# Mutations in a minibinder designed against a bacterial carbohydrate-binding protein

The target was a bacterial carbohydrate-binding protein.

Target sequence: MKETTPDTGGGQDVGGIDSQDWIAFGNVQIPRTGTYLVEYRVATPNNNGKISLDINSGATVLGEIDVPNTGSFASYRTVSHVVQITAGTYQFGLYAVTGGFDLNWWKITQLY

Starting binder sequence: VLVLAEYFKNKDSYFEIPLEVIFHDSKDSKRKLRGKLIAKKENGKFIFTFKFDGDSEFEELDD

Predicted structure:
């Protein structure tokens, strides 16, 4: 579950993310409607991982991203996709469409 | 935990805010975890970083 991360910078990550697990973060206010870059710091020796980003317990899916093979559960990469988010307060969900990866952190950055 | 835009209303700034994170295990009961939201505004743009930082490696919150 939570574990000390081997990723750069240290801290903790979440391991044991299996298919159909999901992680809720909230509530978080997004103060401005716009285009956002979403980044995920992930590690996996598997080839088939997939994350679906949603709001409000799956009411709206903002996007999906494939989690690539990074070489091992100790080798982290940052993967990203671009989503549109309307200003509002949300519970964000990271849903493991296909699990088998570790997640250290994720980030939402306003582009426009 | 709620991050209000009022924290950023007039300049670039930086906040670390405790965040409740809920792990929904498809095979088990949900679990509450301690997380951290690092919220900042840089060059007029918002950046939100979600981490699983805590003081304890195995700390879980009860229902």
């Amino acid at each position: 579950m939570k574990e000390t991360t081997p990723d750069t910078g240290g801290g903790q990550d979440v391991g044991g993310i299996d298919s159909q697990d999901w992680i809720a973060f909230g509530n978080v206010q997004i103060p401005r409607t716009g285009t956002y870059l979403v980044e995920y710091r992930v590690a996996t020796p598997n080839n088939n991982g997939k994350i679906s980003l949603d709001i409000n317990s799956g009411a709206t899916v903002l996007g999906e991203i494939d989690v690539p093979n990074t070489g091992s559960f100790a080798s982290y990469r940052t993967v990203s996709h671009v989503v549109q988010i309307t200003a509002g307060t949300y519970q964000f969900g990271l849903y493991a469409v296909t699990g088998g990866f570790d997640l250290n952190w994720w980030k939402i950055t306003q582009l426009y | 935990v709620l991050v209000l835009a009022e924290y950023f209303k007039n300049k670039d700034s930086y906040f670390e805010i405790p965040l409740e994170v809920i792990f929904h295990d498809s095979k088990d009961s949900k679990r509450k975890l301690r997380g951290k939201l690092i919220a900042k505004k840089e060059n007029g743009k918002f950046i939100f970083t979600f981490k699983f930082d805590g003081d304890s490696e195995f700390e879980e919150l009860d229902d």

All structures and binding outcomes described here were predicted by computation, and none was measured in an experiment.

## The binder's strands and adjoining loops

The first mutant changed binder Phe46 to Asn and Asp53 to Ala, and its predicted affinity was about that of its parent, the starting design. In strand 3, Phe46 had rested against target Pro31, Arg32 and Gln110. Asn gave up this packing but kept the backbone hydrogen bonds to Gln110 and added another bond to it. Ala53, in a loop, gained a backbone hydrogen bond to target Lys2, so polar contacts may have offset the missing ring.

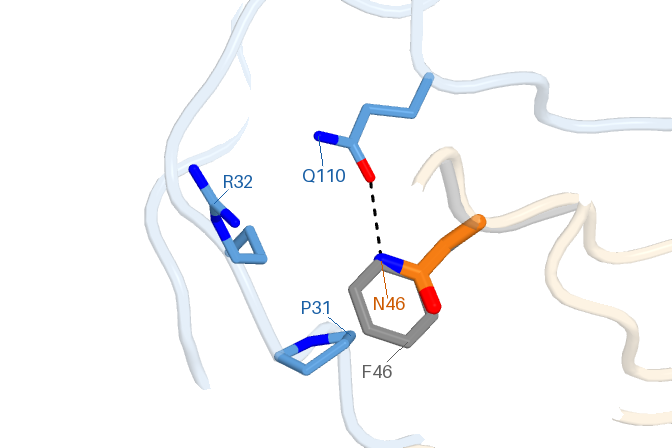
Binder Phe46 to Asn beside target Pro31, Arg32 and Gln110, with the old side chain gray, the new one orange and target residues blue. In every panel, a dashed line is a polar contact in that particular model; the description keeps to bonds found in a majority of the models.

Val21 to Leu, Leu33 to Trp and Phe46 to Ile together left computed binding essentially unchanged. Leu21 still met target Phe25, Trp33 extended from target Lys2 to Met1 and Val14, and Ile46 lay against target Pro31 and Tyr36. Binder Phe23 meanwhile lost target Met1 and Ile17, which suggested that packing had mostly been redistributed.

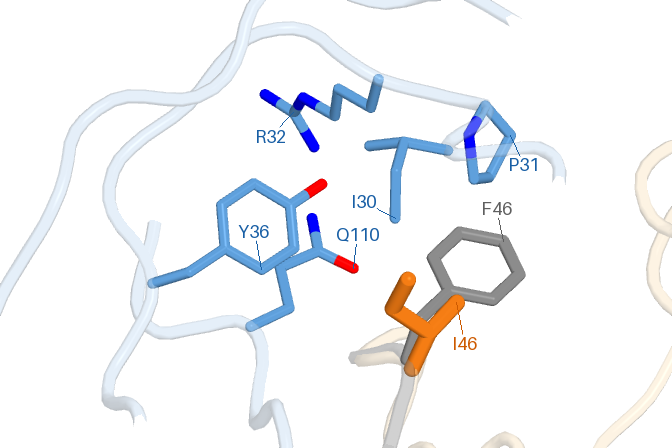
Binder Phe46 to Ile near target Pro31, Arg32, Tyr36 and Gln110.

A mutant carrying His24 to Asn, Ser26 to Asp and Glu57 to Leu was expected to bind about as well as the parent. Asn24 preserved both the packing and the backbone pairing of strand 1 with target Trp22. Asp26 brought a negative charge close to target Asp21, but a similar repulsion from binder Asp25 disappeared. Leu57 only grazed target Gln12.

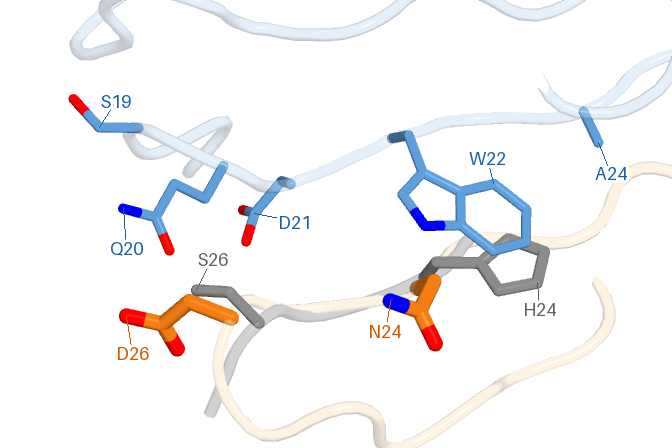
Binder His24 to Asn and Ser26 to Asp alongside target Gln20, Asp21 and Trp22.

With Phe50 to Leu, Ser56 to Asp and Glu57 to Asp, predicted affinity stayed level. The smaller Leu50 in strand 3 no longer reached target Val28, but it retained target Phe25, Trp106 and Ile108, so an aliphatic group seemed adequate for this hydrophobic patch. Neither loop aspartate made a lasting contact.

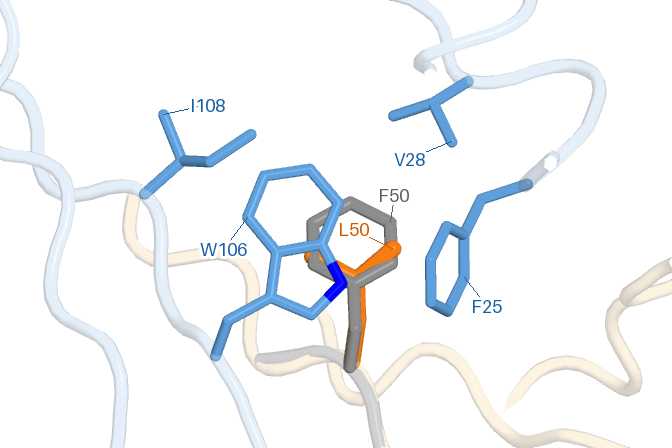
Binder Phe50 to Leu among target Phe25, Val28, Trp106 and Ile108.

Combining Leu2 to Phe, Leu19 to Val, Asp53 to Phe and Glu59 to Pro made little difference to computed binding. The shorter Val19 in strand 1 kept target Gly26 and lost Phe25. Neither new ring found a surface to cover, although Phe53 formed a backbone hydrogen bond to target Lys2. Pro59 stayed off the interface.

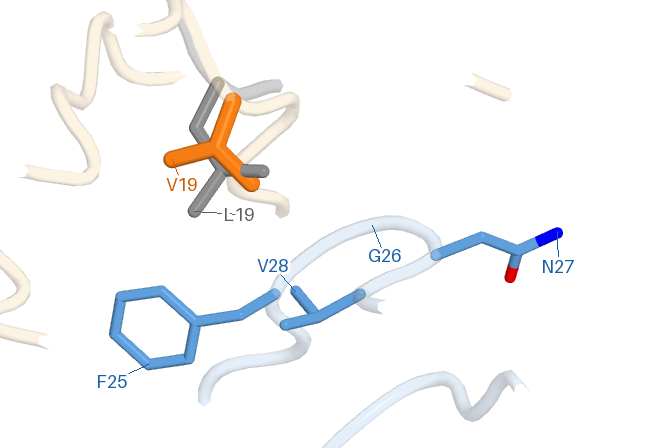
Binder Leu19 to Val next to target Phe25 and Gly26.

## The amino terminus and the strand contacts

Val1 to Gln and Phe15 to Leu raised predicted affinity, and this mutant became the parent. Val1 had made a backbone hydrogen bond with target Asn27, whereas Gln1 had no stable partner. Position 15, in strand 1, was out of steady contact before and after. The contacts did not explain the gain.

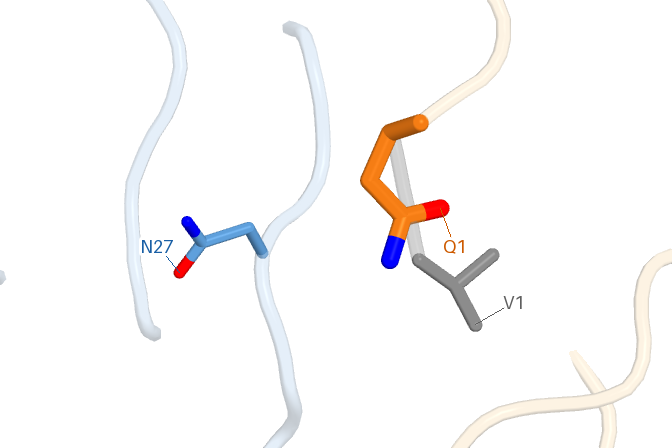
Binder Val1 to Gln near target Asn27, with the old binder superimposed on the new pose.

After Leu2 to Ile, Val3 to Asn and Lys36 to Thr, computed binding went up, and all three were carried into the next parent. Val3, in the amino-terminal loop, had only brushed target Gln29, while Asn3 hydrogen-bonded to it. Ile2 remained marginal, and Thr36 in strand 2 had no steady partner. An amide plausibly suited the polar glutamine better than valine did, but its contribution was not isolated.

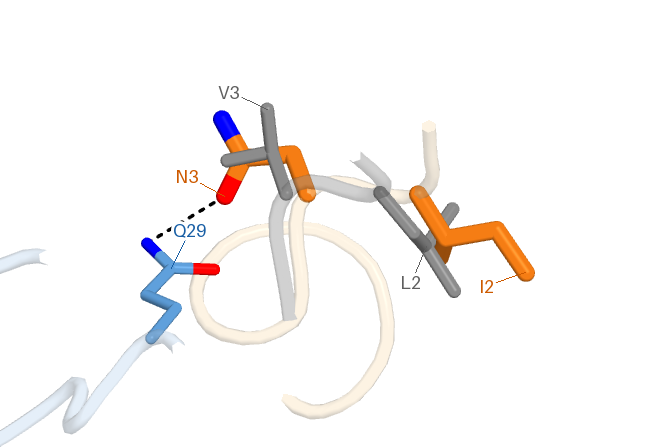
Binder Val3 to Asn and Leu2 to Ile beside target Gln29.

The mutant with Leu4 to Thr and Phe46 to Thr was expected to be a weaker binder than the parent. In helix 1, Thr4 exchanged leucine's packing against target Gln29 for side-chain hydrogen bonds, and binder Asn3 lost its own bond to that residue. Thr46 kept its backbone bonds and its contact with target Pro31 but no longer covered target Arg32 or Gln110. Because Asn and Ile had been tolerated at position 46, the mutation at position 4, or the combination, may have been responsible.

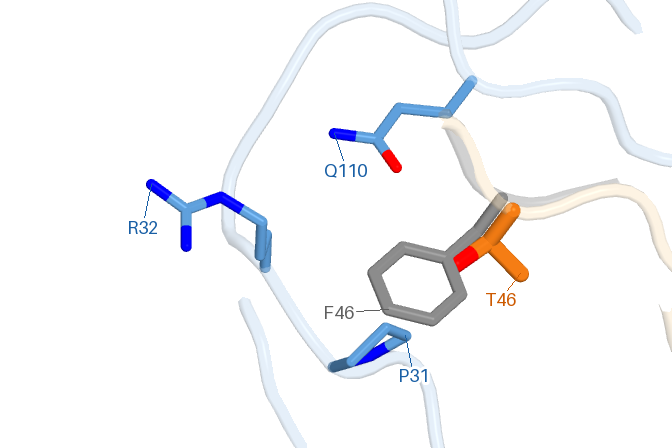
Binder Phe46 to Thr facing target Pro31, Arg32 and Gln110.

Leu19 to Ala, Ile22 to Glu and Ser26 to Tyr gave about the same predicted affinity as the parent. Ala19 fell out of contact with target Phe25 and Gly26, although binder Glu20 now touched Gly26. Glu22 maintained the pairing with target Ala24, which uses only main-chain atoms, and Tyr26 still lay against target Gln20. The bond from binder Asn3 to target Gln29 vanished here without a net penalty.

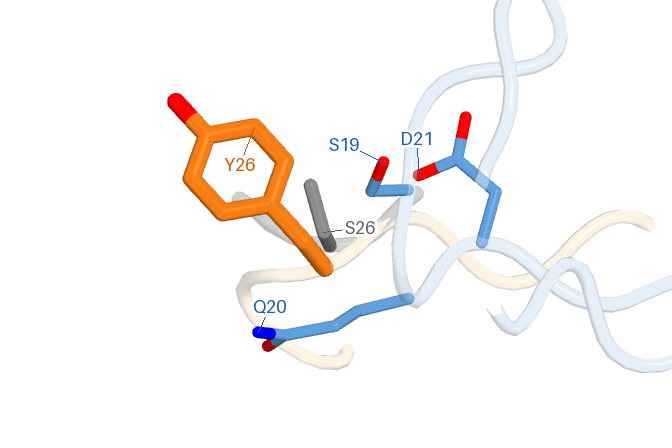
Binder Ser26 to Tyr by target Ser19, Gln20 and Asp21.

When Ser26 to Ala was paired with Phe48 to Tyr, computed binding held steady. Ala26 lacked the hydroxyl that had bonded to target Asp21. In strand 3, Tyr48 retained target Ile30 and Ile108, traded Pro31 for Val28 and Gln29, and hydrogen-bonded to the Gln29 backbone. The site apparently had room for a polar tip on the ring.

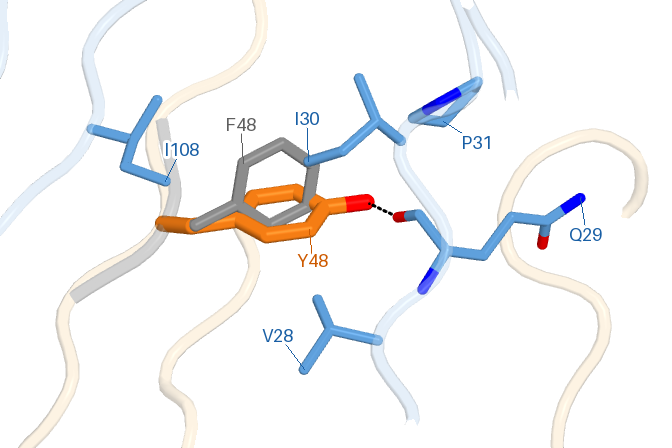
Binder Phe48 to Tyr among target Val28, Gln29, Ile30, Pro31 and Ile108.

## Helix 1 and strand 1

For Ala5 to Leu with Val21 to Gln, predicted affinity was lower. Leu5 reached target Pro31 from helix 1 but lost the backbone hydrogen bond that alanine had made to target Gln29. Gln21 still lay against target Phe25, where a polar amide was probably a poorer partner than valine or the leucine tolerated earlier. The two effects could not be separated.

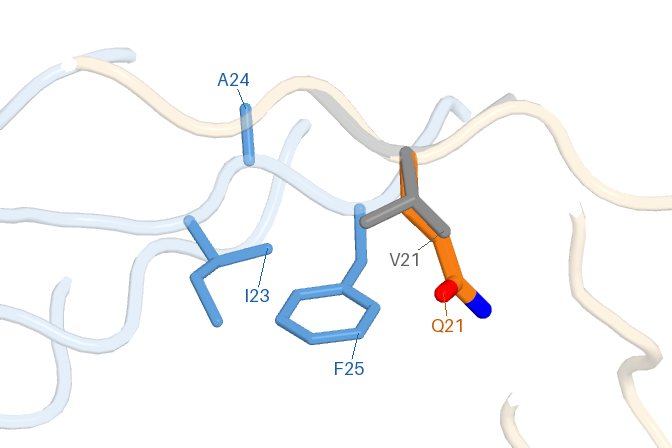
Binder Val21 to Gln opposite target Ile23, Ala24 and Phe25.

Ala5 to Leu, Ile22 to Met and Phe23 to Gly sent computed binding down. Leu5 made the same exchange as before, and Met22 stayed paired with target Ala24. Phe23 had covered target Val14, Ile17, Asp21 and Ile23, whereas glycine only skimmed the surface. Removing the side chain probably exposed this largely hydrophobic patch and may have loosened strand 1, although Leu5 was common to this mutant and the previous one.

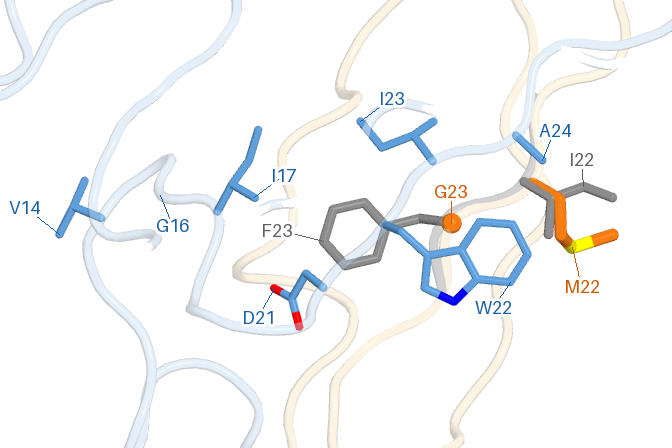
Binder Phe23 to Gly and Ile22 to Met near target Val14, Ile17, Ile23 and Ala24.

## Along strands 1 and 3

Asp25 to Glu and Thr49 to Val produced no appreciable change in predicted affinity. Glu25 eased the close approach of like charges at target Asp21, but binder Ser26 lost a hydrogen bond to that residue. Val49, similar in shape to threonine, continued to lean on target Lys107, so the hydroxyl appeared dispensable.

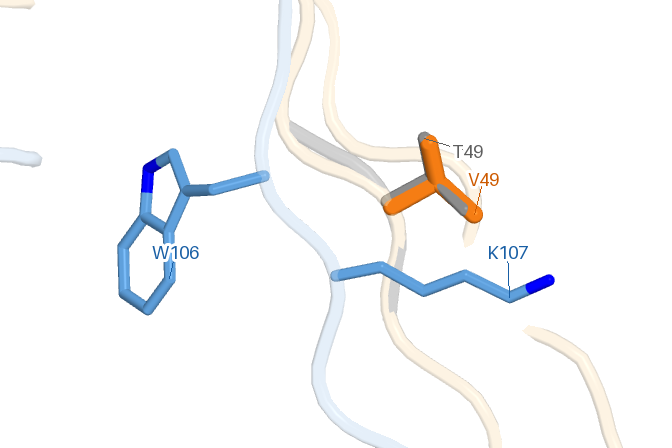
Binder Thr49 to Val beside target Trp106 and Lys107.

A mutant combining Ser26 to Gly, Gly44 to Glu, Phe52 to Tyr and Asp53 to Glu was expected to bind much like the parent. Loop positions 26 and 44 kept their backbone hydrogen bonds to target Asp21 and Arg32, respectively. Tyr52 held on to target Phe25 but lost the rest of phenylalanine's contacts, including target Leu103 and Asn104, and Glu53 let go of target Lys2. Binder His24 gained a hydrogen bond to the backbone of target Trp22, but the contacts did not fully explain the tolerance.

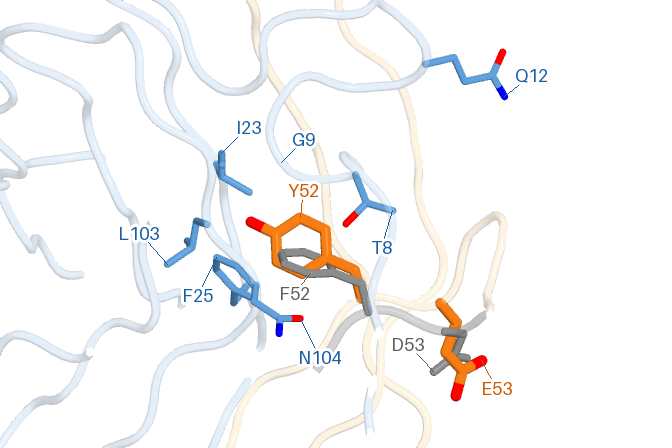
Binder Phe52 to Tyr and Asp53 to Glu near target Gln12, Phe25, Leu103 and Asn104.

With Ala5 to Val, Ile22 to Tyr, Lys45 to Arg and Phe48 to Met, computed binding remained about the same. Met48 kept its backbone pairing with target Ile108 but lost the ring's packing, and Tyr22 stayed paired with target Ala24. Arg45 added a hydrogen bond to the backbone of target Leu111, possibly in compensation. Val5 exchanged the bond to target Gln29 for contact with Pro31, just as leucine had, so that exchange was not always accompanied by a penalty.

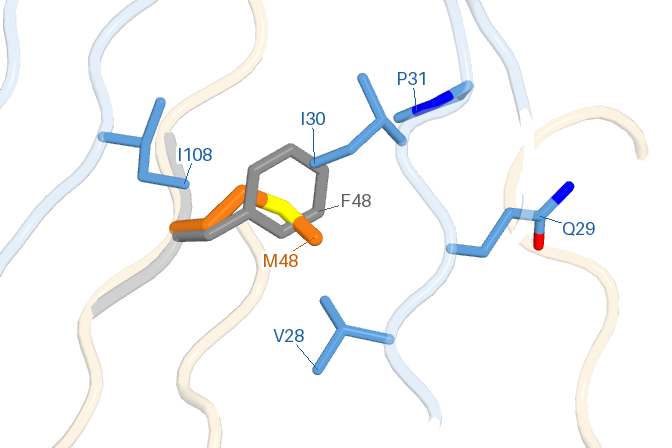
Binder Phe48 to Met facing target Ile30, Pro31 and Ile108.

Ile17 to Leu, Phe23 to Leu, His24 to Ile and Leu33 to Ile yielded a mutant expected to be a stronger binder, which replaced the parent. Leu23 retained only target Ile23 from the patch that phenylalanine had covered, and Ile24 kept the packing and backbone pairing with target Trp22. Binder Leu17 and Ile33 made no persistent contact. Target Asp21 lost both its repulsion with binder Asp25 and its hydrogen bonds to binder Ser26. The β-branched isoleucines may have stabilized the strands, but the contacts alone did not account for the gain.

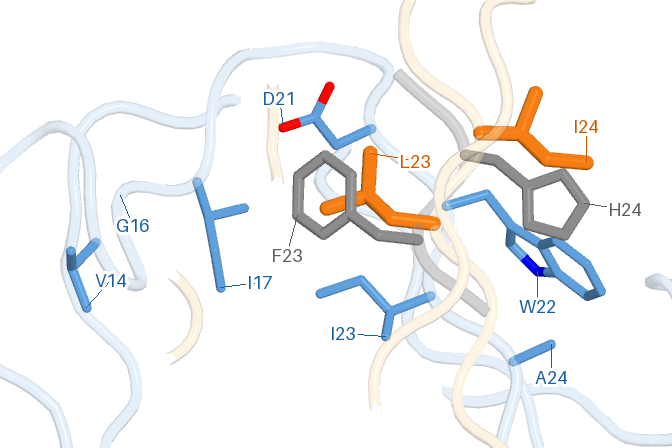
Binder Phe23 to Leu and His24 to Ile alongside target Val14, Ile17, Trp22 and Ile23.

Ile47 to Leu with Phe48 to Met lowered predicted affinity. The binder shifted on the target, and position 47 moved from target Lys107 to Thr109. Met48 touched target Pro31 and Ile108 but lost Ile30. Since Met48 had been tolerated in another combination, the cost may have come from losing β-branching at position 47 or from the two mutations together.

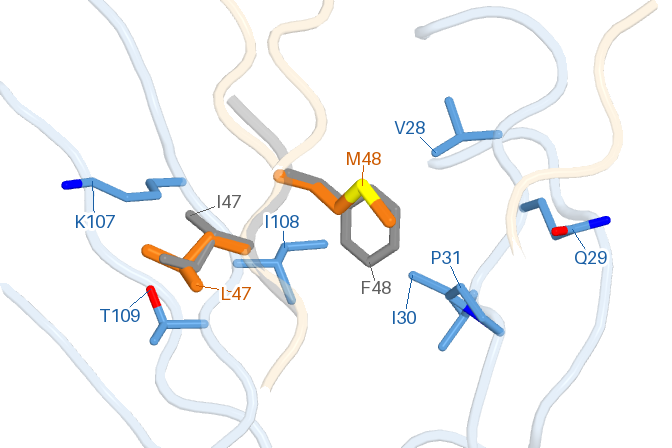
Binder Phe48 to Met and Ile47 to Leu near target Ile30, Pro31, Lys107, Ile108 and Thr109.

## The interface as a whole

The best design carried Val1 to Gln, Leu2 to Ile, Val3 to Asn, Phe15 to Leu, Ile17 to Leu, Phe23 to Leu, His24 to Ile, Leu33 to Ile and Lys36 to Thr. Its predicted affinity was far higher than that of the starting design, and its interface was modelled with confidence.

Final binder sequence: QINLAEYFKNKDSYLELPLEVILIDSKDSKRKIRGTLIAKKENGKFIFTFKFDGDSEFEELDD

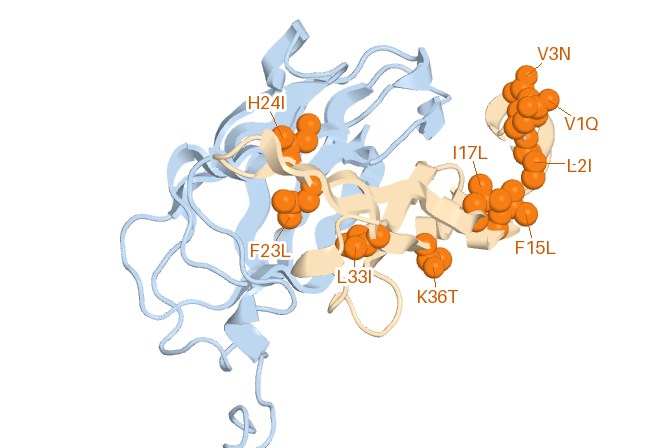
The final complex, with the target pale blue, the binder pale orange and side chains that differ from the start as orange spheres.

The predictions favored a binder that paired its backbone with two target strands, through binder positions 22 and 24 to target Ala24 and Trp22, and through positions 46, 48 and 50 to target Gln110, Ile108 and Trp106. Hydrophobic side chains at binder positions 19, 21, 50 and 52 surrounded target Phe25, and aliphatic ones at 23 and 24 met target Ile23 and Trp22. The best design also kept Ile47 against target Lys107 and an aromatic ring at 48 against target Ile30 and Pro31, while an amide at 3 and leucine at 4 engaged target Gln29.

Binder positions 22 and 26 accepted varied chemistry, and extra contacts did not reliably raise computed binding. The predictions disfavored combinations that put threonine at both 4 and 46, joined Leu5 with a polar Gln21 or with Gly23, or replaced Ile47 and Phe48 together, although none of these mutations was examined alone.